Tuning a nanobody against a mycobacterial YCII-related protein

The target was a YCII-related domain-containing protein from Mycobacterium. The nanobody's site on it centred on a helical stretch of hydrophobic and charged residues, together with a neighbouring strand and loops.

Target sequence: MSTSAHQSALGVGHEVLYFVFSELAGQEPDAIFARLDDHLKFLSQLSSDGILVMGGPLETAEGANSGNGIYVVRAESLAAAEQIVARDPLHQSGIRIPRVNRWNRKKDWSTLPGPGERPWSS

Starting nanobody sequence: QVQLVESGGGLVQAGGSLRLSCAASGYTGVFYWMGWYRQAPGKERELVAGIRSDGRTKYYADSVKGRFTISRDNAKNTVYLQMNSLKPEDTAVYYCAAVKDRGYTPMYWGQGTQVTVSS

The predicted pose of the binder on its target:
């Protein structure tokens, strides 16, 4: 693991990951079934390779299938993440268009503000 | 456990009609989504039509719109594909597929039924 590529500028307790918002390109939600099986195999392979961190389908505010999804990958850079994400069958087919952002995931919440910054004490 | 079994395939002349059926066994609930795919020799498998559990939310590939109608009977856990105005390019193995819920995993697949449209 490259320490500079994965180390967050926000300090300890953060890790650099790449958040993918995979959004329908104007099709109806069930268009995803055209490539869904291939997409699931693609994500399963990323998981086996230690690349996929998490993901799943999104619902609308009303609880319906939106046809959109999110997932998070490990990569050496934003450019590398974009190359990985471009291989997704749902993106290759044009059914979804991805937006990929560098994400400084905070994992260590034990470093909350000191007692003087909170209105109560434990 | 879950098995999907297609029927209704066969040989038909161009312009003719066929009705495919796919009955699911080994599951007592209502599948969130059921659909039909087809694969012709030398081509990738493509989605032909899909239908949600409500029996009303449907999807059709552009190549079959106006000719094919998908429907389902939730009491029988069965999905149907009415194929009218058949063309030689509709010749393929037709596969039924289903998912139980919005998690989409696993996708269940039938073994396929051959449809051959003669010119």
């Amino acid at each position: 693991m490259s320490t500079s590529a994965h180390q967050s500028a926000l300090g300890v307790g953060h890790e650099v990951l790449y958040f993918v918002f995979s959004e329908l390109a104007g099709q109806e939600p069930d268009a995803i079934f055209a490539r869904l099986d291939d997409h699931l195999k693609f994500l399963s392979q990323l998981s086996s390779d230690g690349i996929l961190v998490m993901g799943g389908p999104l619902e609308t505010a009303e609880g319906a299938n939106s046809g959109n999804g999110i997932y998070v990958v490990r990569a050496e850079s934003l450019a590398a993440a974009e190359q990985i994400v471009a291989r997704d069958p749902l993106h290759q087919s044009g059914i979804r268009i991805p937006r990929v952002n560098r994400w400084n995931r905070k994992k260590d919440w034990s470093t909350l503000p000191g007692p003087g910054e909170r209105p109560w004490s434990s | 456990q879950v098995q999907l079994v297609e029927s209704g395939g066969g040989l038909v002349q161009a312009g003719g009609s066929l009705r495919l059926s796919c009955a699911a066994s080994g599951y007592t609930g209502v599948f969130y989504w059921m659909g039909w795919y087809r694969q012709a020799p030398g081509k990738e498998r493509e989605l032909v039509a899909g239908i949600r559990s409500d029996g009303r939310t449907k999807y059709y590939a552009d190549s079959v719109k106006g000719r094919f109608t998908i429907s389902r009977d939730n009491a029988k856990n069965t999905v149907y594909l009415q194929m009218n105005s058949l063309k030689p390019e509709d010749t393929a193995v037709y596969y039924c597929a289903a998912v139980k819920d919005r998690g989409y995993t696993p996708m269940y697949w039938g073994q396929g039924t051959q449809v051959t449209v003669s010119s």

All structures and binding effects described here were model predictions, and experiments might show something different. Residues are numbered sequentially along each chain, without an antibody numbering scheme.

At the start, binder residues W33, L47, V99 and Y104 surrounded target F33, while binder Y37 hydrogen-bonded to its backbone. Two salt bridges flanked this cluster, from R52 in CDR2 to target D30 and from R102 in CDR3 to target E59. Each variant was built on, and compared with, the best design so far, called the working design.

V99I, in CDR3, reduced predicted binding. Valine and isoleucine both lay against target F33, so the extra methylene group brought no new partner, and the contacts did not explain the decline. The starting nanobody remained the working design.

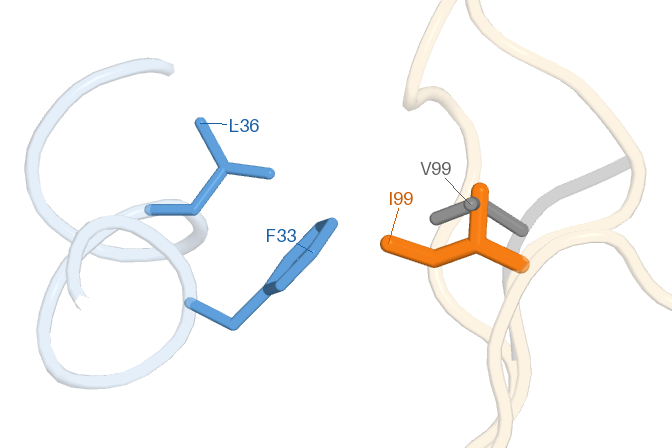
V99I beside target F33 and L36, with the old side chain in gray, the new one in orange and target residues in blue. The close-ups each come from a single predicted structure, whose polar contacts are dashed; the discussion ignores those that don't recur across predictions.

R52Q, in CDR2, was expected to hurt binding and was not kept. Arginine had rested against target D30 and paired with its negative charge, whereas neutral glutamine offered only a hydrogen bond. The nanobody also shifted, separating binder V99 from target F33 and binder M107 from target L36. This suggested that the arginine helped position the whole binder.

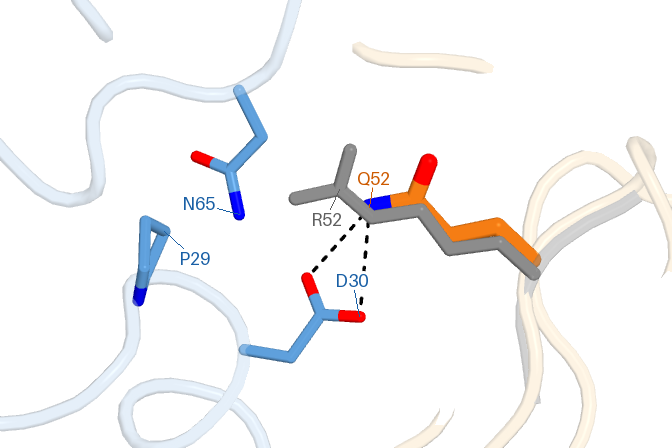
R52Q with target P29, D30 and N65.

With W33T, in CDR1, the modelled interface deteriorated sharply. Tryptophan had pressed against target F33, but the threonine variant could not be placed reliably on the target. A small polar side chain probably could not replace the broad surface that an indole ring offers a phenylalanine. The tryptophan stayed.

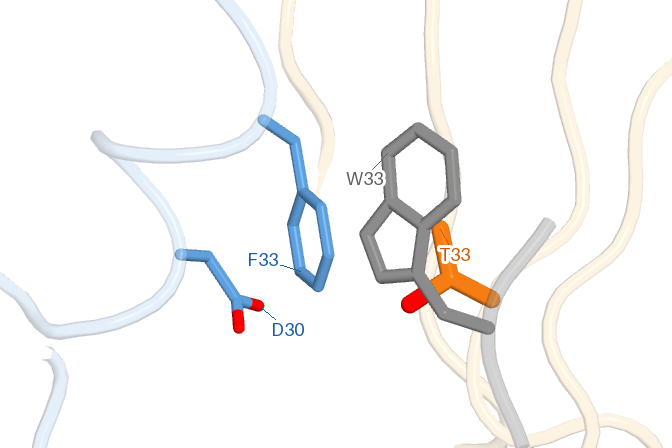
W33T with target D30 and F33.

Y32R, also in CDR1, greatly reduced predicted binding and was discarded. Tyrosine had only grazed target N65, yet arginine left the nanobody without a dependable binding position. So light a contact did not explain so large an effect, although the ring may have supported the shape of its own loop.

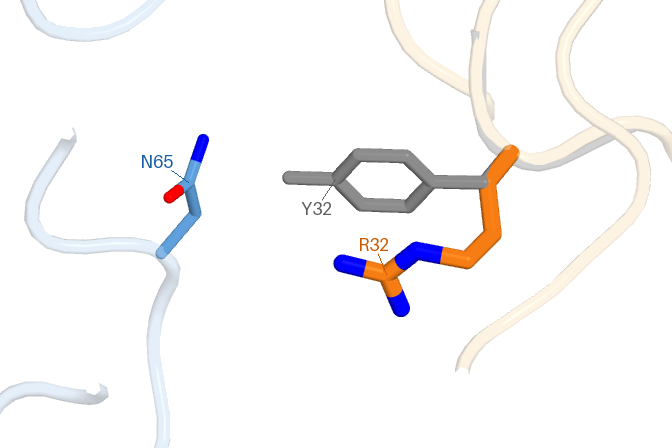
Y32R near target N65, with the variant laid onto the earlier design's pose.

Y59D, in CDR2, left predicted binding essentially unchanged. Tyrosine had lain against target E28 and A31, while aspartate found no lasting partner. Elsewhere, binder framework residue R45 gained a salt bridge to target D38. Either the tyrosine contributed little or the new bridge offset its loss. The mutation was not carried forward.

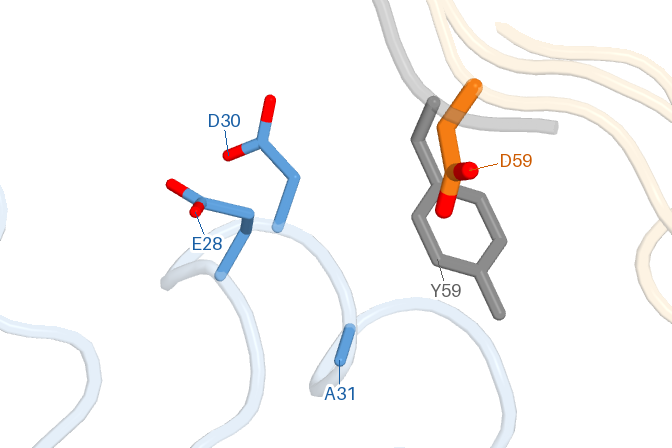
Y59D with target E28, D30 and A31.

S53D, in the same loop, was expected neither to help nor to hurt. Neither serine nor aspartate engaged the target consistently, which probably explained why the added charge was tolerated. The bridge from binder R45 to target D38 appeared again without a net benefit, and the working design stayed as it was.

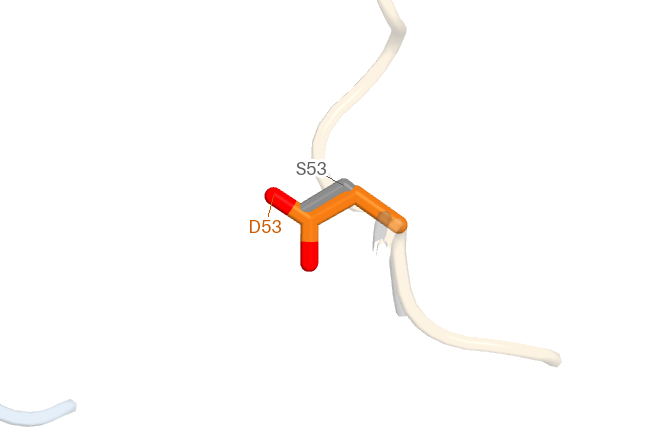
S53D, with no target residue close enough to be drawn.

Y104I, in CDR3, was expected to reduce affinity. Tyrosine had spanned target I32, F33, L36 and P57 and hydrogen-bonded to target N65. Isoleucine, shorter and without a polar group, reached only target G56 and P57. Losing both the helix contacts and the hydrogen bond apparently outweighed a new salt bridge between binder E44 and target R35, and the variant was set aside.

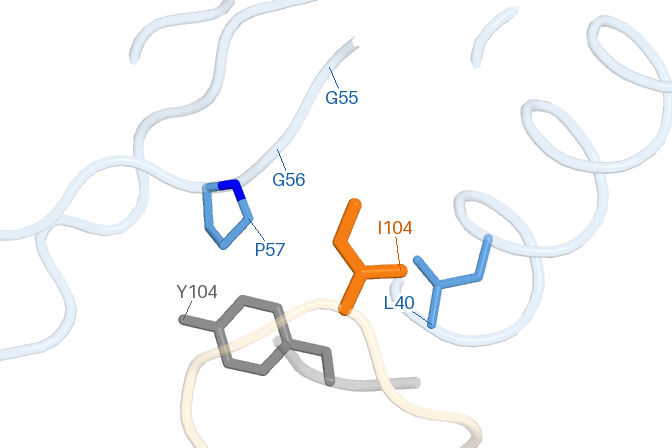
Y104I with target L40, G55, G56 and P57, the old binder laid onto the new pose.

G103S, one position earlier in CDR3, improved predicted binding. Glycine had made no lasting contact, whereas serine brushed target P57, and binder Y32 gained a hydrogen bond to the backbone of target N65. Serine allows fewer backbone conformations than glycine, so it may have steadied the loop in a useful shape. This variant became the working design.

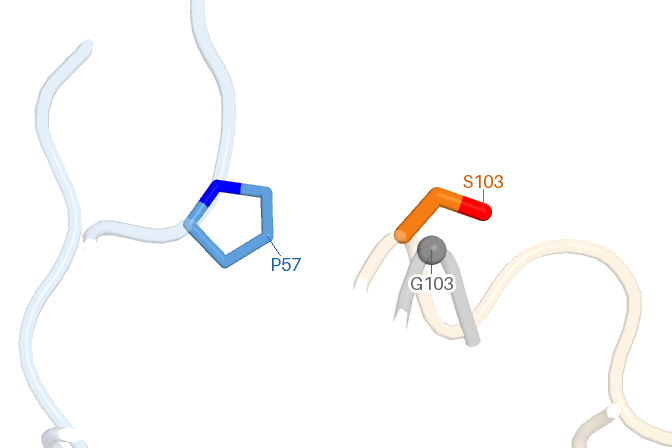
G103S beside target P57.

With V99I+R102T+P106G, all in CDR3, the modelled interface improved. Binder R102 had stretched along target E59, G63 and A64, forming a salt bridge with the first and a hydrogen bond to the backbone of the second. The more compact threonine hydrogen-bonded to target E59 and lay against both it and A64, so a positive charge seemed dispensable here. Binder I99 still met target F33, and neither proline nor glycine at position 106 held a steady contact.

No single mutation could take the credit. V99I had been unfavorable alone, so either its cost was outweighed or the altered loop accommodated it better. All three mutations entered the working design.

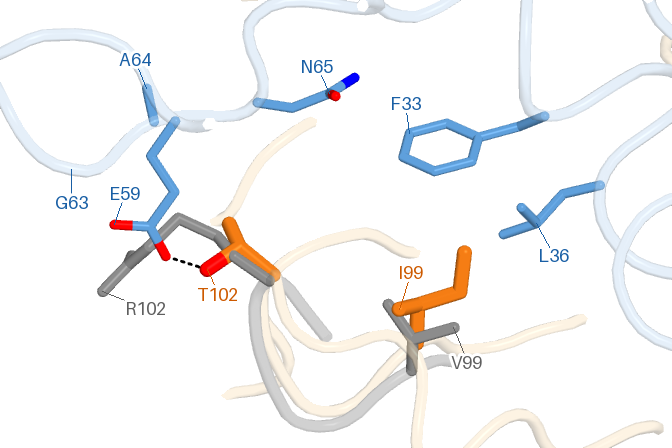
R102T and V99I with target F33, L36, E59, G63, A64 and N65.

Y59L+Y104Q, pairing CDR2 with CDR3, was expected to enhance affinity. Leucine preserved the contacts that binder Y59 by then made with target E28, D30 and A31. Glutamine gave up target I32 but kept F33, L36, P57 and the hydrogen bond to N65. Binder W33 also gained contact with target D30, and binder I99 with target L36, while binder L47 lost target F33.

Unlike the isoleucine tried at position 104, glutamine combined a flexible stem with a hydrogen-bonding tip, which plausibly suited this partly hydrophobic, partly polar patch. Its effect could not be separated from that of the leucine, and both were carried forward.

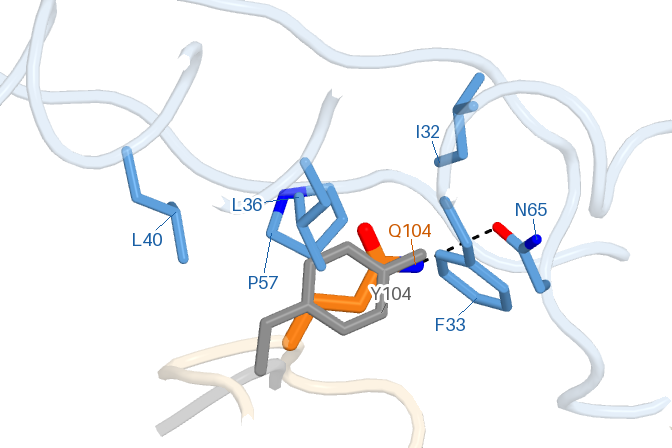
Y104Q with target I32, F33, L36, L40, P57 and N65.

Y32G+G106V, in CDR1 and CDR3, reduced predicted binding severely and was dropped. Glycine erased the tyrosine's contact with target N65 and its hydrogen bond to that residue's backbone. Valine at 106, like the glycine it replaced, merely skimmed target L40. Binder W33, R52 and L59 also lost their respective links to target D30, the N65 backbone and E28. Given the result of Y32R, the missing tyrosine was the likelier cause, although valine might also have strained CDR3.

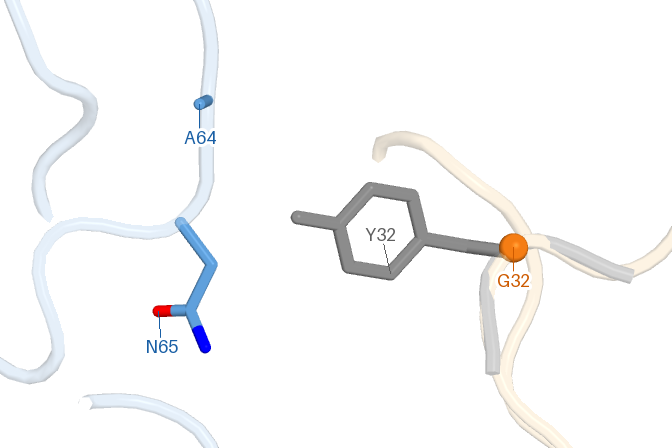
Y32G with target A64 and N65.

L59I+I99Y+S103T, across CDR2 and CDR3, made the modelled interface deteriorate greatly. Isoleucine at 59 kept target D30 and A31 but lost E28, tyrosine at 99 met the same target F33 and L36 as before, and threonine at 103 lost the light touch on target P57. Binder W33, R52 and T102 lost their respective links to target D30, the N65 backbone and A64. New contacts from binder Y32 to target F33 and from binder W109 to target D37 did not compensate. Extra bulk or branching near the backbone may have disturbed the fit, but no one mutation could be blamed, and none was kept.

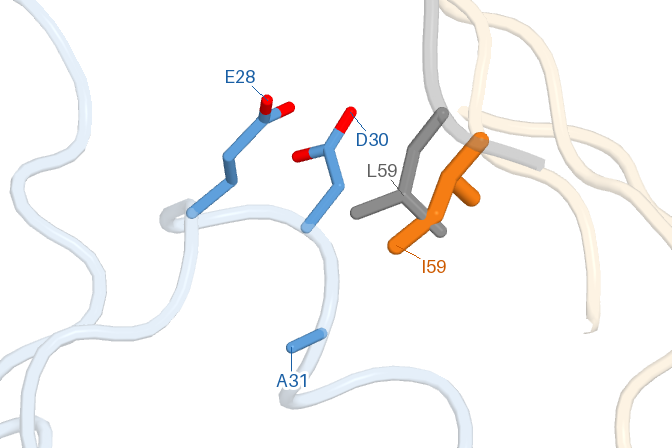
L59I with target E28, D30 and A31.

Y32D+L59R, in CDR1 and CDR2, was expected to hurt binding badly. Aspartate lost the tyrosine's hold on target N65. Arginine hydrogen-bonded to target Q27 and kept A31, but gave up E28 and D30, forming no salt bridge despite their opposite charge. Binder T102 gained contact with target N65, while binder W33, R52 and I99 lost their respective links to target D30, the N65 backbone and L36. The result again fitted a need for tyrosine at binder position 32, though the arginine may have shared the blame. The working design was retained.

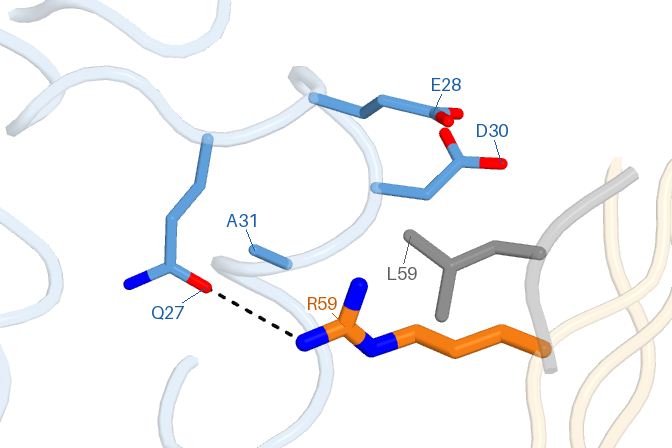
L59R with target Q27, E28, D30 and A31.

After T105V+G106Q+M107I, in CDR3, predicted binding was about the same. Binder positions 105 and 106 only grazed target L40 before and after, and isoleucine took over methionine's contacts with target L36 and D37. Binder L59 lost target D30 and binder I99 lost target L36, with no evident net cost. This end of the loop seemed fairly tolerant, but the mutations were not adopted.

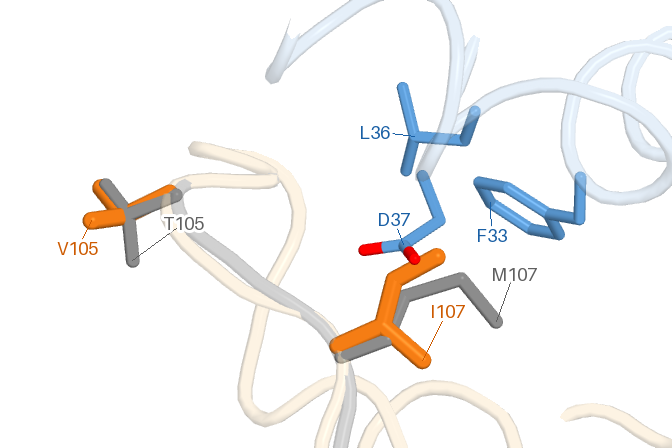
M107I and T105V with target F33, L36 and D37.

R52H, in CDR2, was expected to reduce affinity drastically and was rejected. Arginine had lain against target D30, formed a salt bridge with it and hydrogen-bonded to the backbone of target N65. With histidine, no reliable arrangement of the complex emerged. Being shorter and mostly uncharged at neutral pH, histidine probably could not tie these two parts of the site together.

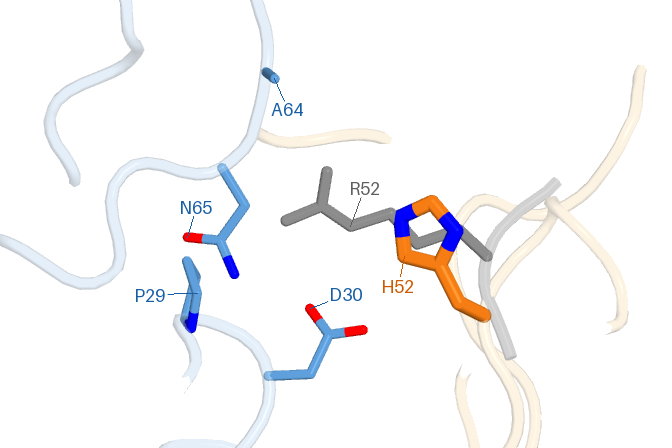
R52H with target P29, D30, A64 and N65.

The best design overall carried Y59L+V99I+R102T+G103S+Y104Q+P106G. Its predicted binding was greatly improved over the start, and its interface was modelled with confidence.

Final nanobody sequence: QVQLVESGGGLVQAGGSLRLSCAASGYTGVFYWMGWYRQAPGKERELVAGIRSDGRTKLYADSVKGRFTISRDNAKNTVYLQMNSLKPEDTAVYYCAAIKDTSQTGMYWGQGTQVTVSS

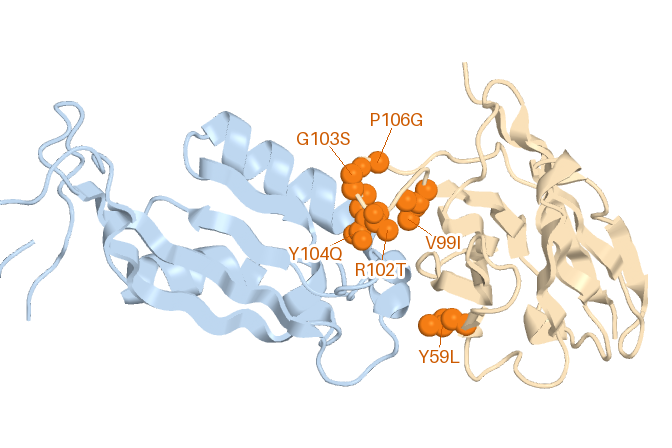
The whole final complex, with the target in pale blue, the binder in pale orange and side chains that differ from the start as orange spheres.

For this target, the predictions favored a binder that covered target F33 and L36, using a large aromatic side chain at W33, aliphatic ones at I99 and M107, and the stem of Q104. Around that core they favored specific polar links: the long, positive R52 joining target D30 to the N65 backbone, Y32 bonding to the same backbone, and a residue at 104, glutamine or tyrosine, that could both reach the helix and hydrogen-bond to target N65. The binder's framework added a hydrogen bond from Y37 to the backbone of target F33 and a salt bridge from E44 to target R35.

Serine was preferred over glycine at binder position 103, while L59, I99, T102, Q104 and G106 were favored only as parts of combinations. Binder positions 53 and 105 to 107 appeared to leave room for variation. The predictions argued against replacing binder Y32, W33 or R52, against a short, purely hydrophobic side chain at 104, and against assuming that a residue with little visible contact was free to change.